# Reshaping a minibinder for a hemerythrin-like protein

The target is a hemerythrin-like domain-containing protein from Catellatospora.

Target sequence: MSDANPSHDVVDHLRAQHHQISEVLAQLRSAPSIARGELFEQLVSFLAVHEQAERQVVAPYLDWQVPLVPGWRPMLAELARGGIADPGFRPRLEALCGTFAEHTAYVEREEFARLRRTVPGDLLRRLAEQL

Starting binder sequence: DDDDDDDDDDEKDFMILVFKAFISFLMKKLRTTTDPEERKRLIILIRKLQEVFLEALDKSDDGRKFFKGGETDVSDIFFVLFRIFFKVFKK

A model of the two together, with the target as the first chain:
């Protein structure tokens, strides 16, 4: 890295958020029922923060062809309404995992590469500081 | 009109869910934190979060357009404040 401390740009920061959310999802999938409540609250918090980071920091530098429409909002609402003991919890969680995996695959393949090609590196590092 | 406004209802429900999760996390942190300065910062953060959320709810009474697509300033400030908190308490 070219700086005195390894500088992460905004793409590195967003990828780290993807990893954090993936870890919570994995923990939630394997957790006993009594641990699901806290993990679900953590998931909601991480997804909300991540959605805002993408919407406010990244979206102004993206082409308008890419929809950053989160499909997980109604899925989270439905999970919250049904409760962690509901027989539908696991299929709904698996659907959410699929939706999130599709999101990360798309933005990491398309939009993060575009950002690094089209936005100067100094600006990408400054955007990371806003996160 | 109500059956066509599912996106607005989902966004409001999501905001309430997020607020509950944030408050729950901060209250749990406050219960285990003994450093007086950290406790003071947590209390200020909780009060600020509550104030921003209550203001957002007040503007969203039935005659207001708080959750329409074109005006999101309060929501954005709300999530910016949480992002700052999340960075501080990541560790």

All structures and binding effects described here are computed predictions, and none is an experimental measurement.

## Helices 1 and 3 beside target Gln42 and Val49

With the starting design as the baseline, what does F25V in binder helix 1 do?

Prediction: It stabilizes the complex and becomes the baseline. Phe25 has no lasting contact with the target, whereas the smaller Val25 rests against target Gln42, and binder Arg83 gains contact with target Gln130. A compact side chain may fit this spot more easily.

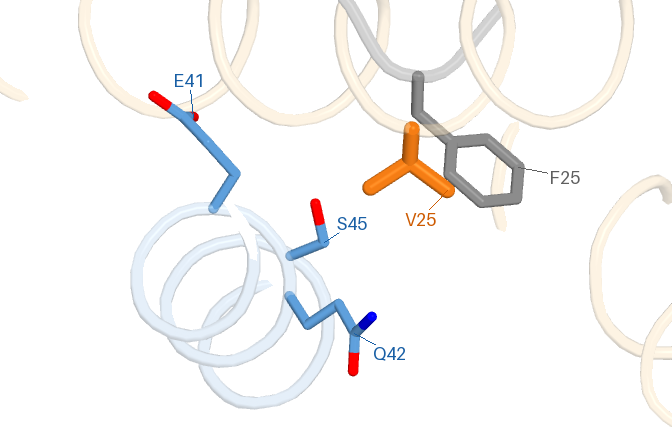
F25V, with the old side chain in gray, the new one in orange, and target Glu41, Gln42 and Ser45 in blue. Throughout, dashed lines are the polar contacts of just the one model drawn; the text follows the consensus of the predictions, so the two can differ.

What follows from F86Q, which puts a polar amide in helix 3?

Prediction: The mutation is expected to help and is kept. Phe86 has no stable partner, but Gln86 lies against target Val49, perhaps because its flexible chain reaches where a rigid ring cannot. Binder Arg83 loses its contact with target Gln130.

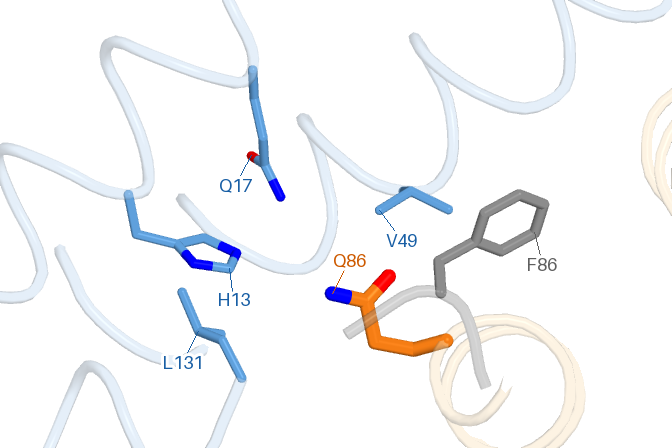
F86Q near target Val49 and Leu131, with the old binder overlaid on the new pose.

How does V25F fare now that Gln86 is present?

Prediction: Restoring the ring destabilizes the complex, so Val25 stays. Packing against target Gln42, Glu38, Glu41 and Ser45 is lost. New salt bridges from binder Asp10 and Asp13 to target Arg81 apparently do not compensate.

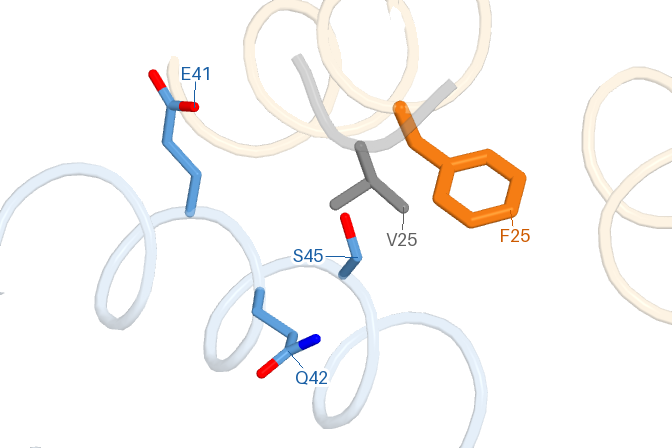
V25F beside target Glu41, Gln42 and Ser45.

## The hydrophobic face of helix 1

What happens when F14K places a positive charge in helix 1?

Prediction: The complex is strongly destabilized, and the baseline stands. Phe14 nestles against target Trp72 and Arg73, while the lysine variant cannot be placed reliably. Losing a nonpolar ring and bringing a like charge toward Arg73 are plausible causes.

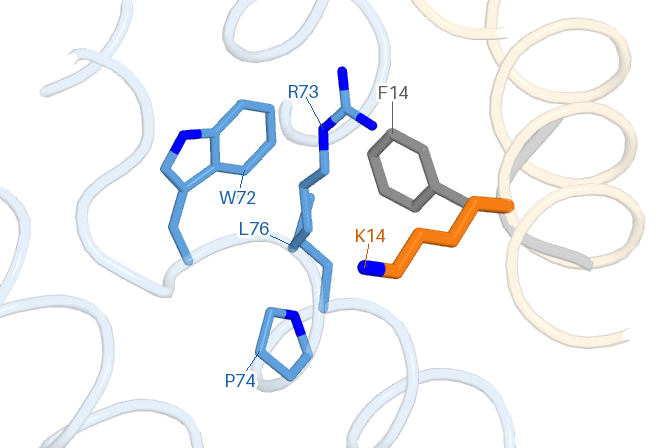
F14K overlaid on the earlier design's pose, with target Trp72, Arg73, Pro74 and Leu76.

What is the effect of V18L+S24A+F85Y, spanning helices 1 and 3?

Prediction: This variant is expected to hurt badly and is dropped. Leu18 keeps valine's contact with target Ala48, but Ala24 cannot make serine's hydrogen bond to target Glu41. Tyr85 still meets target Val49 and now hydrogen bonds to target Ser45. Elsewhere, binder Glu11 loses its salt bridge to target Arg73, and binder Ala21 its backbone hydrogen bond to Ser45. No single mutation can be blamed.

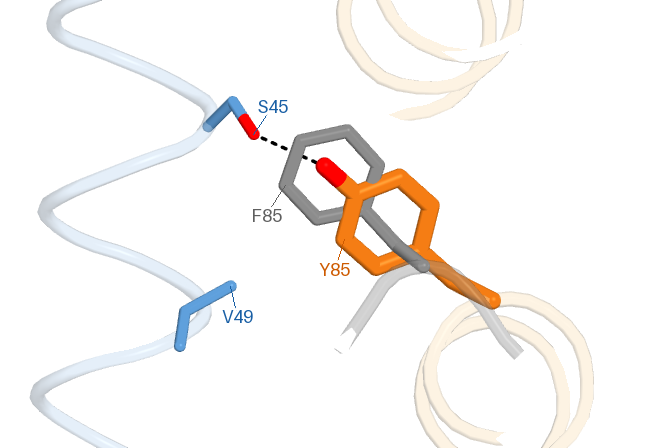
F85Y with target Ser45 and Val49.

How does a negative charge at binder position 14, F14D, perform?

Prediction: It greatly destabilizes the complex, so Phe14 remains. The short aspartate only grazes target Arg73 and Ala77, and the salt bridge from binder Glu11 disappears. Since both charges do poorly, this site probably needs nonpolar surface.

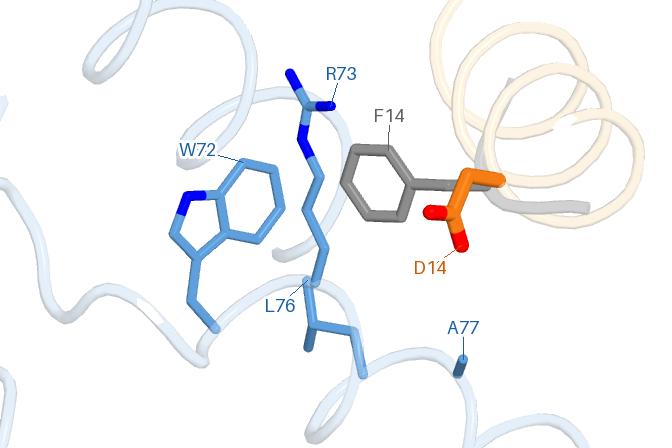
F14D among target Trp72, Arg73, Leu76 and Ala77.

What comes of enlarging a helix 1 side chain with A21L?

Prediction: A large loss of stability is expected, and Ala21 is retained. Alanine sits against target Glu41 and Val44, with a backbone hydrogen bond to target Ser45. The leucine variant has no dependable binding arrangement, suggesting that the helices approach too closely here for extra bulk.

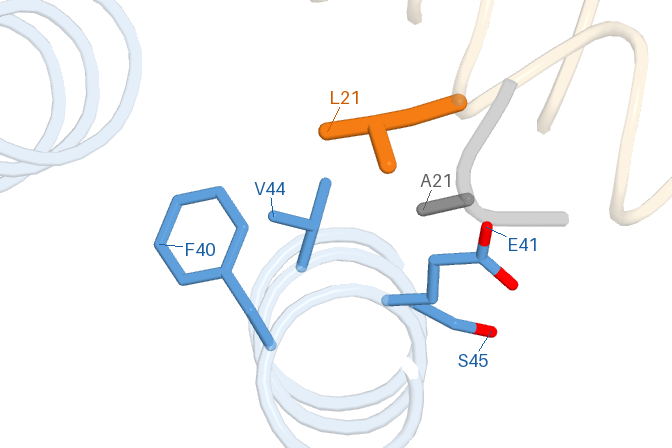
A21L with target Phe40, Glu41, Val44 and Ser45.

And L17I, which exchanges one isomer for another in helix 1?

Prediction: It hurts, and the baseline keeps leucine. Both side chains touch target Val44 and Ala80, but isoleucine trades target Leu76 for Ala77. Branching nearer the backbone may make it a poorer match for this hydrophobic patch.

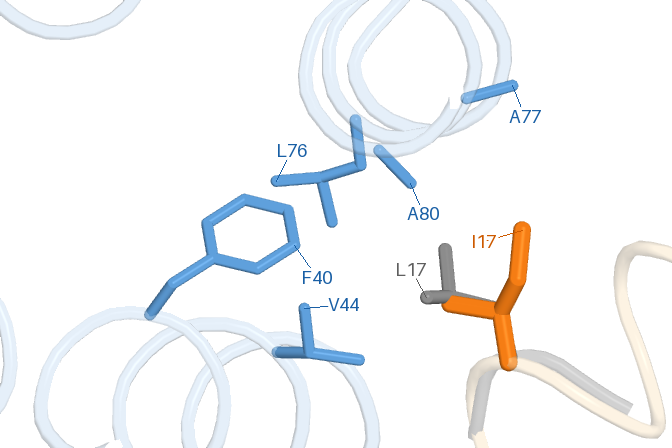
L17I facing target Val44, Leu76, Ala77 and Ala80.

## Both helices around target Arg73

What does E11K+F78R+F79Y do, with its added positive charge in helices 1 and 3?

Prediction: The combination destabilizes the complex and is set aside. Lys11 forfeits glutamate's salt bridge to target Arg73. Arg78 gives up phenylalanine's contact with target Gln52 and brings a like charge near Arg73, while Tyr79 keeps target Gln56 and adds Gln52. Charge mismatch is a likely cause, although the mutations are not separated.

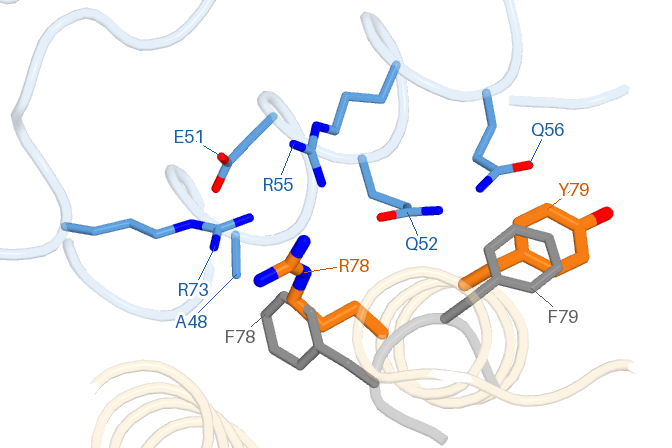
F78R and F79Y with target Gln52, Arg55, Gln56 and Arg73.

What results when F14Y+F85Y adds a hydroxyl to a ring in each of these helices?

Prediction: The pair is expected to help greatly and becomes the baseline. Tyr14 hydrogen bonds to target Glu51 and lies against target Arg73 and Leu76, where Phe14 meets Trp72 and Arg73. Tyr85 keeps target Val49 but leaves Ser45.

Binder Asp10 and Asp13 also form salt bridges to target Arg81, and binder Leu17 reaches target Phe40, though some contacts vanish, including the backbone hydrogen bond of binder Ala21. Helix 1 may be settling into a slightly different position. This variant alone cannot divide the credit between the tyrosines.

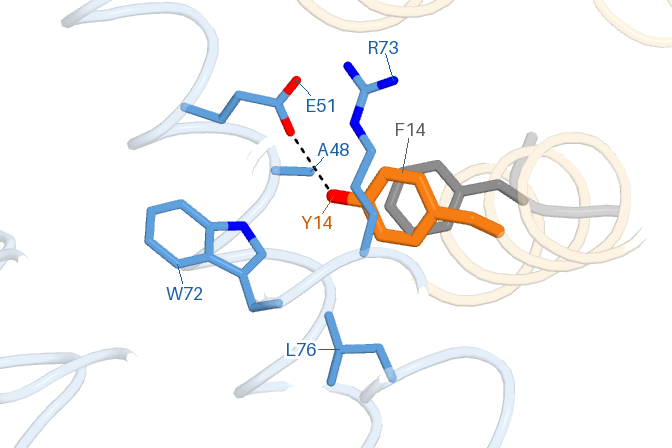
F14Y among target Glu51, Trp72, Arg73 and Leu76.

How does E11R+F79Y, in helices 1 and 3, compare with this baseline?

Prediction: Stability is about the same, and neither mutation is adopted. Arg11 loses the salt bridge to target Arg73, while Tyr79 touches target Gln56 as phenylalanine does. That bridge seems dispensable in this setting.

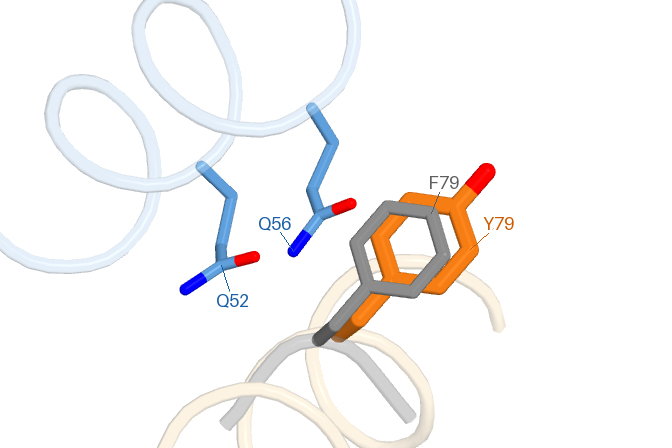
F79Y beside target Gln52 and Gln56.

What if Y14F removes one hydroxyl while Tyr85 stays?

Prediction: The reversal destabilizes the complex, so Tyr14 is kept. Phe14 still lies against target Arg73 and Leu76 but cannot hydrogen bond to target Glu51. This isolates a benefit from the hydroxyl when position 14 holds a ring.

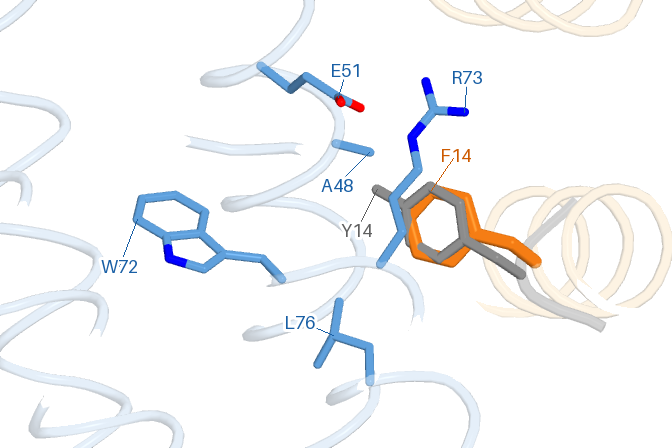
Y14F with target Glu51, Arg73 and Leu76.

Where does E11D+S24K+F79T, again spanning both helices, leave the complex?

Prediction: It is expected to hurt and is not carried forward. The shorter Asp11 loses the bridge to target Arg73, and Thr79 only brushes target Gln52 and Gln56. Lys24 replaces serine's hydrogen bond to target Glu41 with a salt bridge, and binder Phe82 picks up Gln56. The losses may outweigh these gains, but individual effects are unresolved.

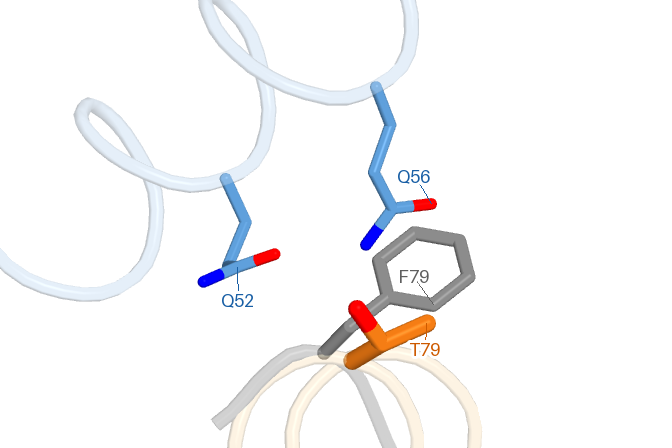
F79T near target Gln52 and Gln56.

What does Y14V, a small branched side chain in place of the ring, do?

Prediction: It leaves stability roughly unchanged, and Tyr14 stays. Valine has no hydrogen bond to target Glu51 but contacts target Trp72, Arg73, Leu76 and Ala77. Binder Asp10 and Ser24 gain packing, while binder Leu17 loses target Val44. Redistributed packing may offset the missing bond, so neither ring nor hydroxyl appears essential.

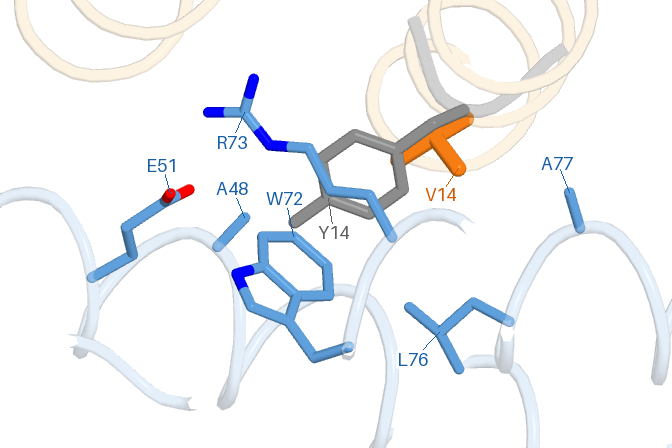
Y14V among target Glu51, Trp72, Arg73, Leu76 and Ala77.

## Helix 3 and the polar patch around target Gln52

How does D6A+S75D+F78L fare, with one mutation in helix 1 and two in helix 3?

Prediction: It stabilizes the complex, and all three mutations join the baseline. Binder position 6 has no persistent target contact before or after. Unlike serine, Asp75 forms salt bridges to target Arg55 and Arg73, despite the nearby negative charge of target Glu51. Leu78 only skims the surface, where Phe78 leans on Arg73. The new bridges are an appealing explanation, but Asp75 is not tested alone.

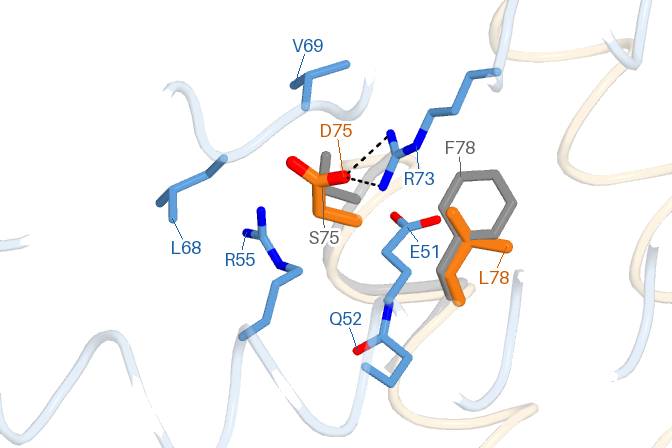
S75D and F78L with target Glu51, Gln52, Arg55 and Arg73.

What happens when V74Y introduces a large ring into helix 3?

Prediction: Little change is expected, and Val74 remains. Valine makes only glancing contact with target Arg73, and tyrosine finds no consistent partner, so its extra surface seems to go unused.

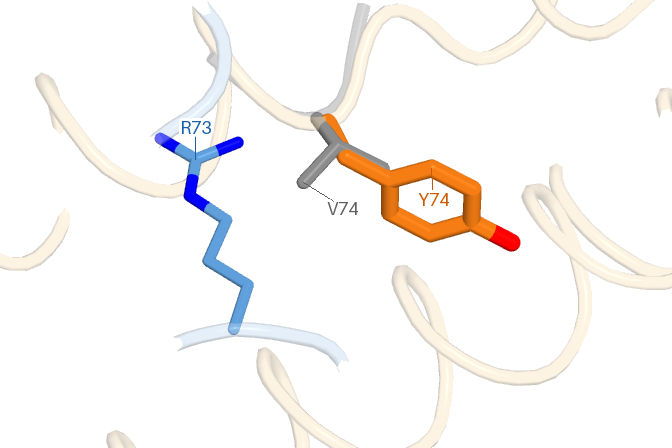
V74Y near target Arg73.

What about L78T, which makes this helix 3 position smaller and polar?

Prediction: The mutation destabilizes the complex, so Leu78 stays. Leucine lightly touches target Glu51, Gln52 and Arg73, whereas Thr78 hydrogen bonds to Gln52, which binder Phe79 now also contacts. These gains do not explain the result.

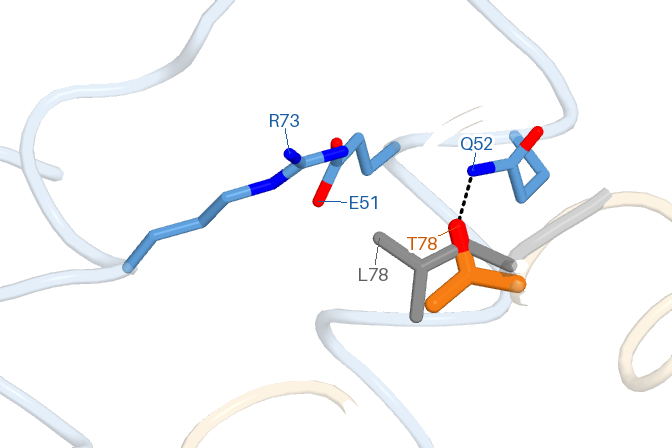
L78T with target Glu51, Gln52 and Arg73.

What is the effect of trimming the neighboring ring with F79A?

Prediction: It is about neutral, and the baseline is unchanged. Ala79 loses the ring's contact with target Gln56 and scarcely reaches target Gln52, while binder Ala21 loses contact with target Glu41. The ring apparently contributes little.

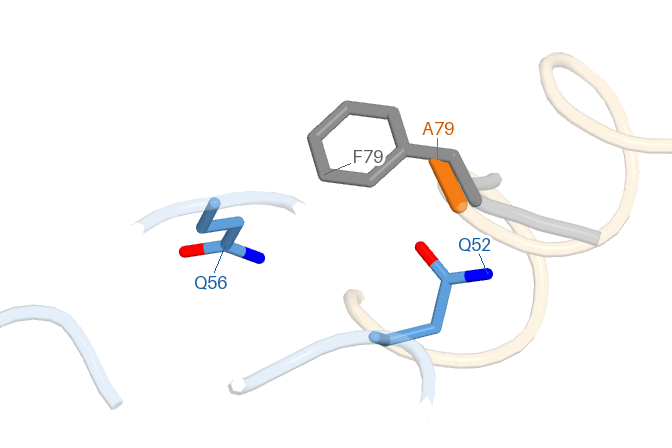
F79A beside target Gln52 and Gln56.

## The whole interface

The best design carries D6A+F14Y+F25V+S75D+F78L+F85Y+F86Q. It is predicted to form a far more stable complex than the starting binder, with a confidently modelled interface.

Final binder sequence: DDDDDADDDDEKDYMILVFKAFISVLMKKLRTTTDPEERKRLIILIRKLQEVFLEALDKSDDGRKFFKGGETDVDDILFVLFRIYQKVFKK

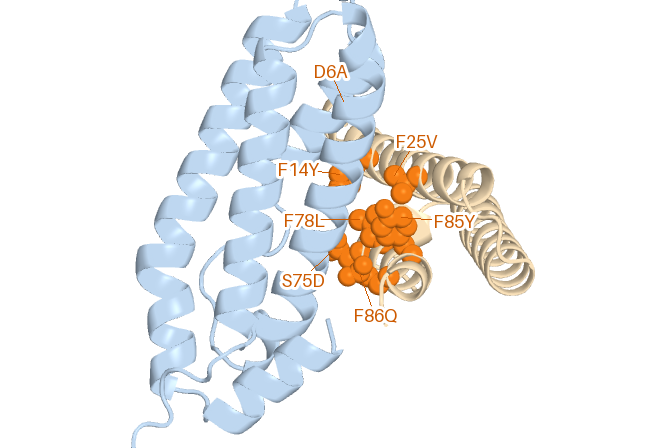
The final complex, with the target in pale blue, the binder in pale orange, and side chains that differ from the start as orange spheres.

The predictions favor a closely fitted nonpolar face on binder helix 1. Leu17, Val18, Ala21 and Phe22 cover the target surface around Val44, Ala48 and Leu76, with leucine preferred to isoleucine at 17 and alanine to leucine at 21. Position 14 suits either tyrosine, which reaches target Glu51, or a well-packed valine. On helix 3, binder Phe82 and Tyr85 cover target Val49. Valine at 25 and glutamine at 86 are favored over phenylalanine, although neither holds a steady contact in the final model.

Around this core, the predictions favor complementary polar groups. Binder Asp10 and Asp13 pair with target Arg81, binder Glu11 and Asp75 with target Arg73, and Asp75 also with target Arg55. Binder Ser24 and Lys28 serve the target's acidic patch at Glu41 and Glu38. Positions 74 and 79 tolerate the single mutations tried.

The models argue against a charge at binder position 14, bulk at 21, threonine at 78 and, less certainly, a positive charge at 78 beside target Arg73.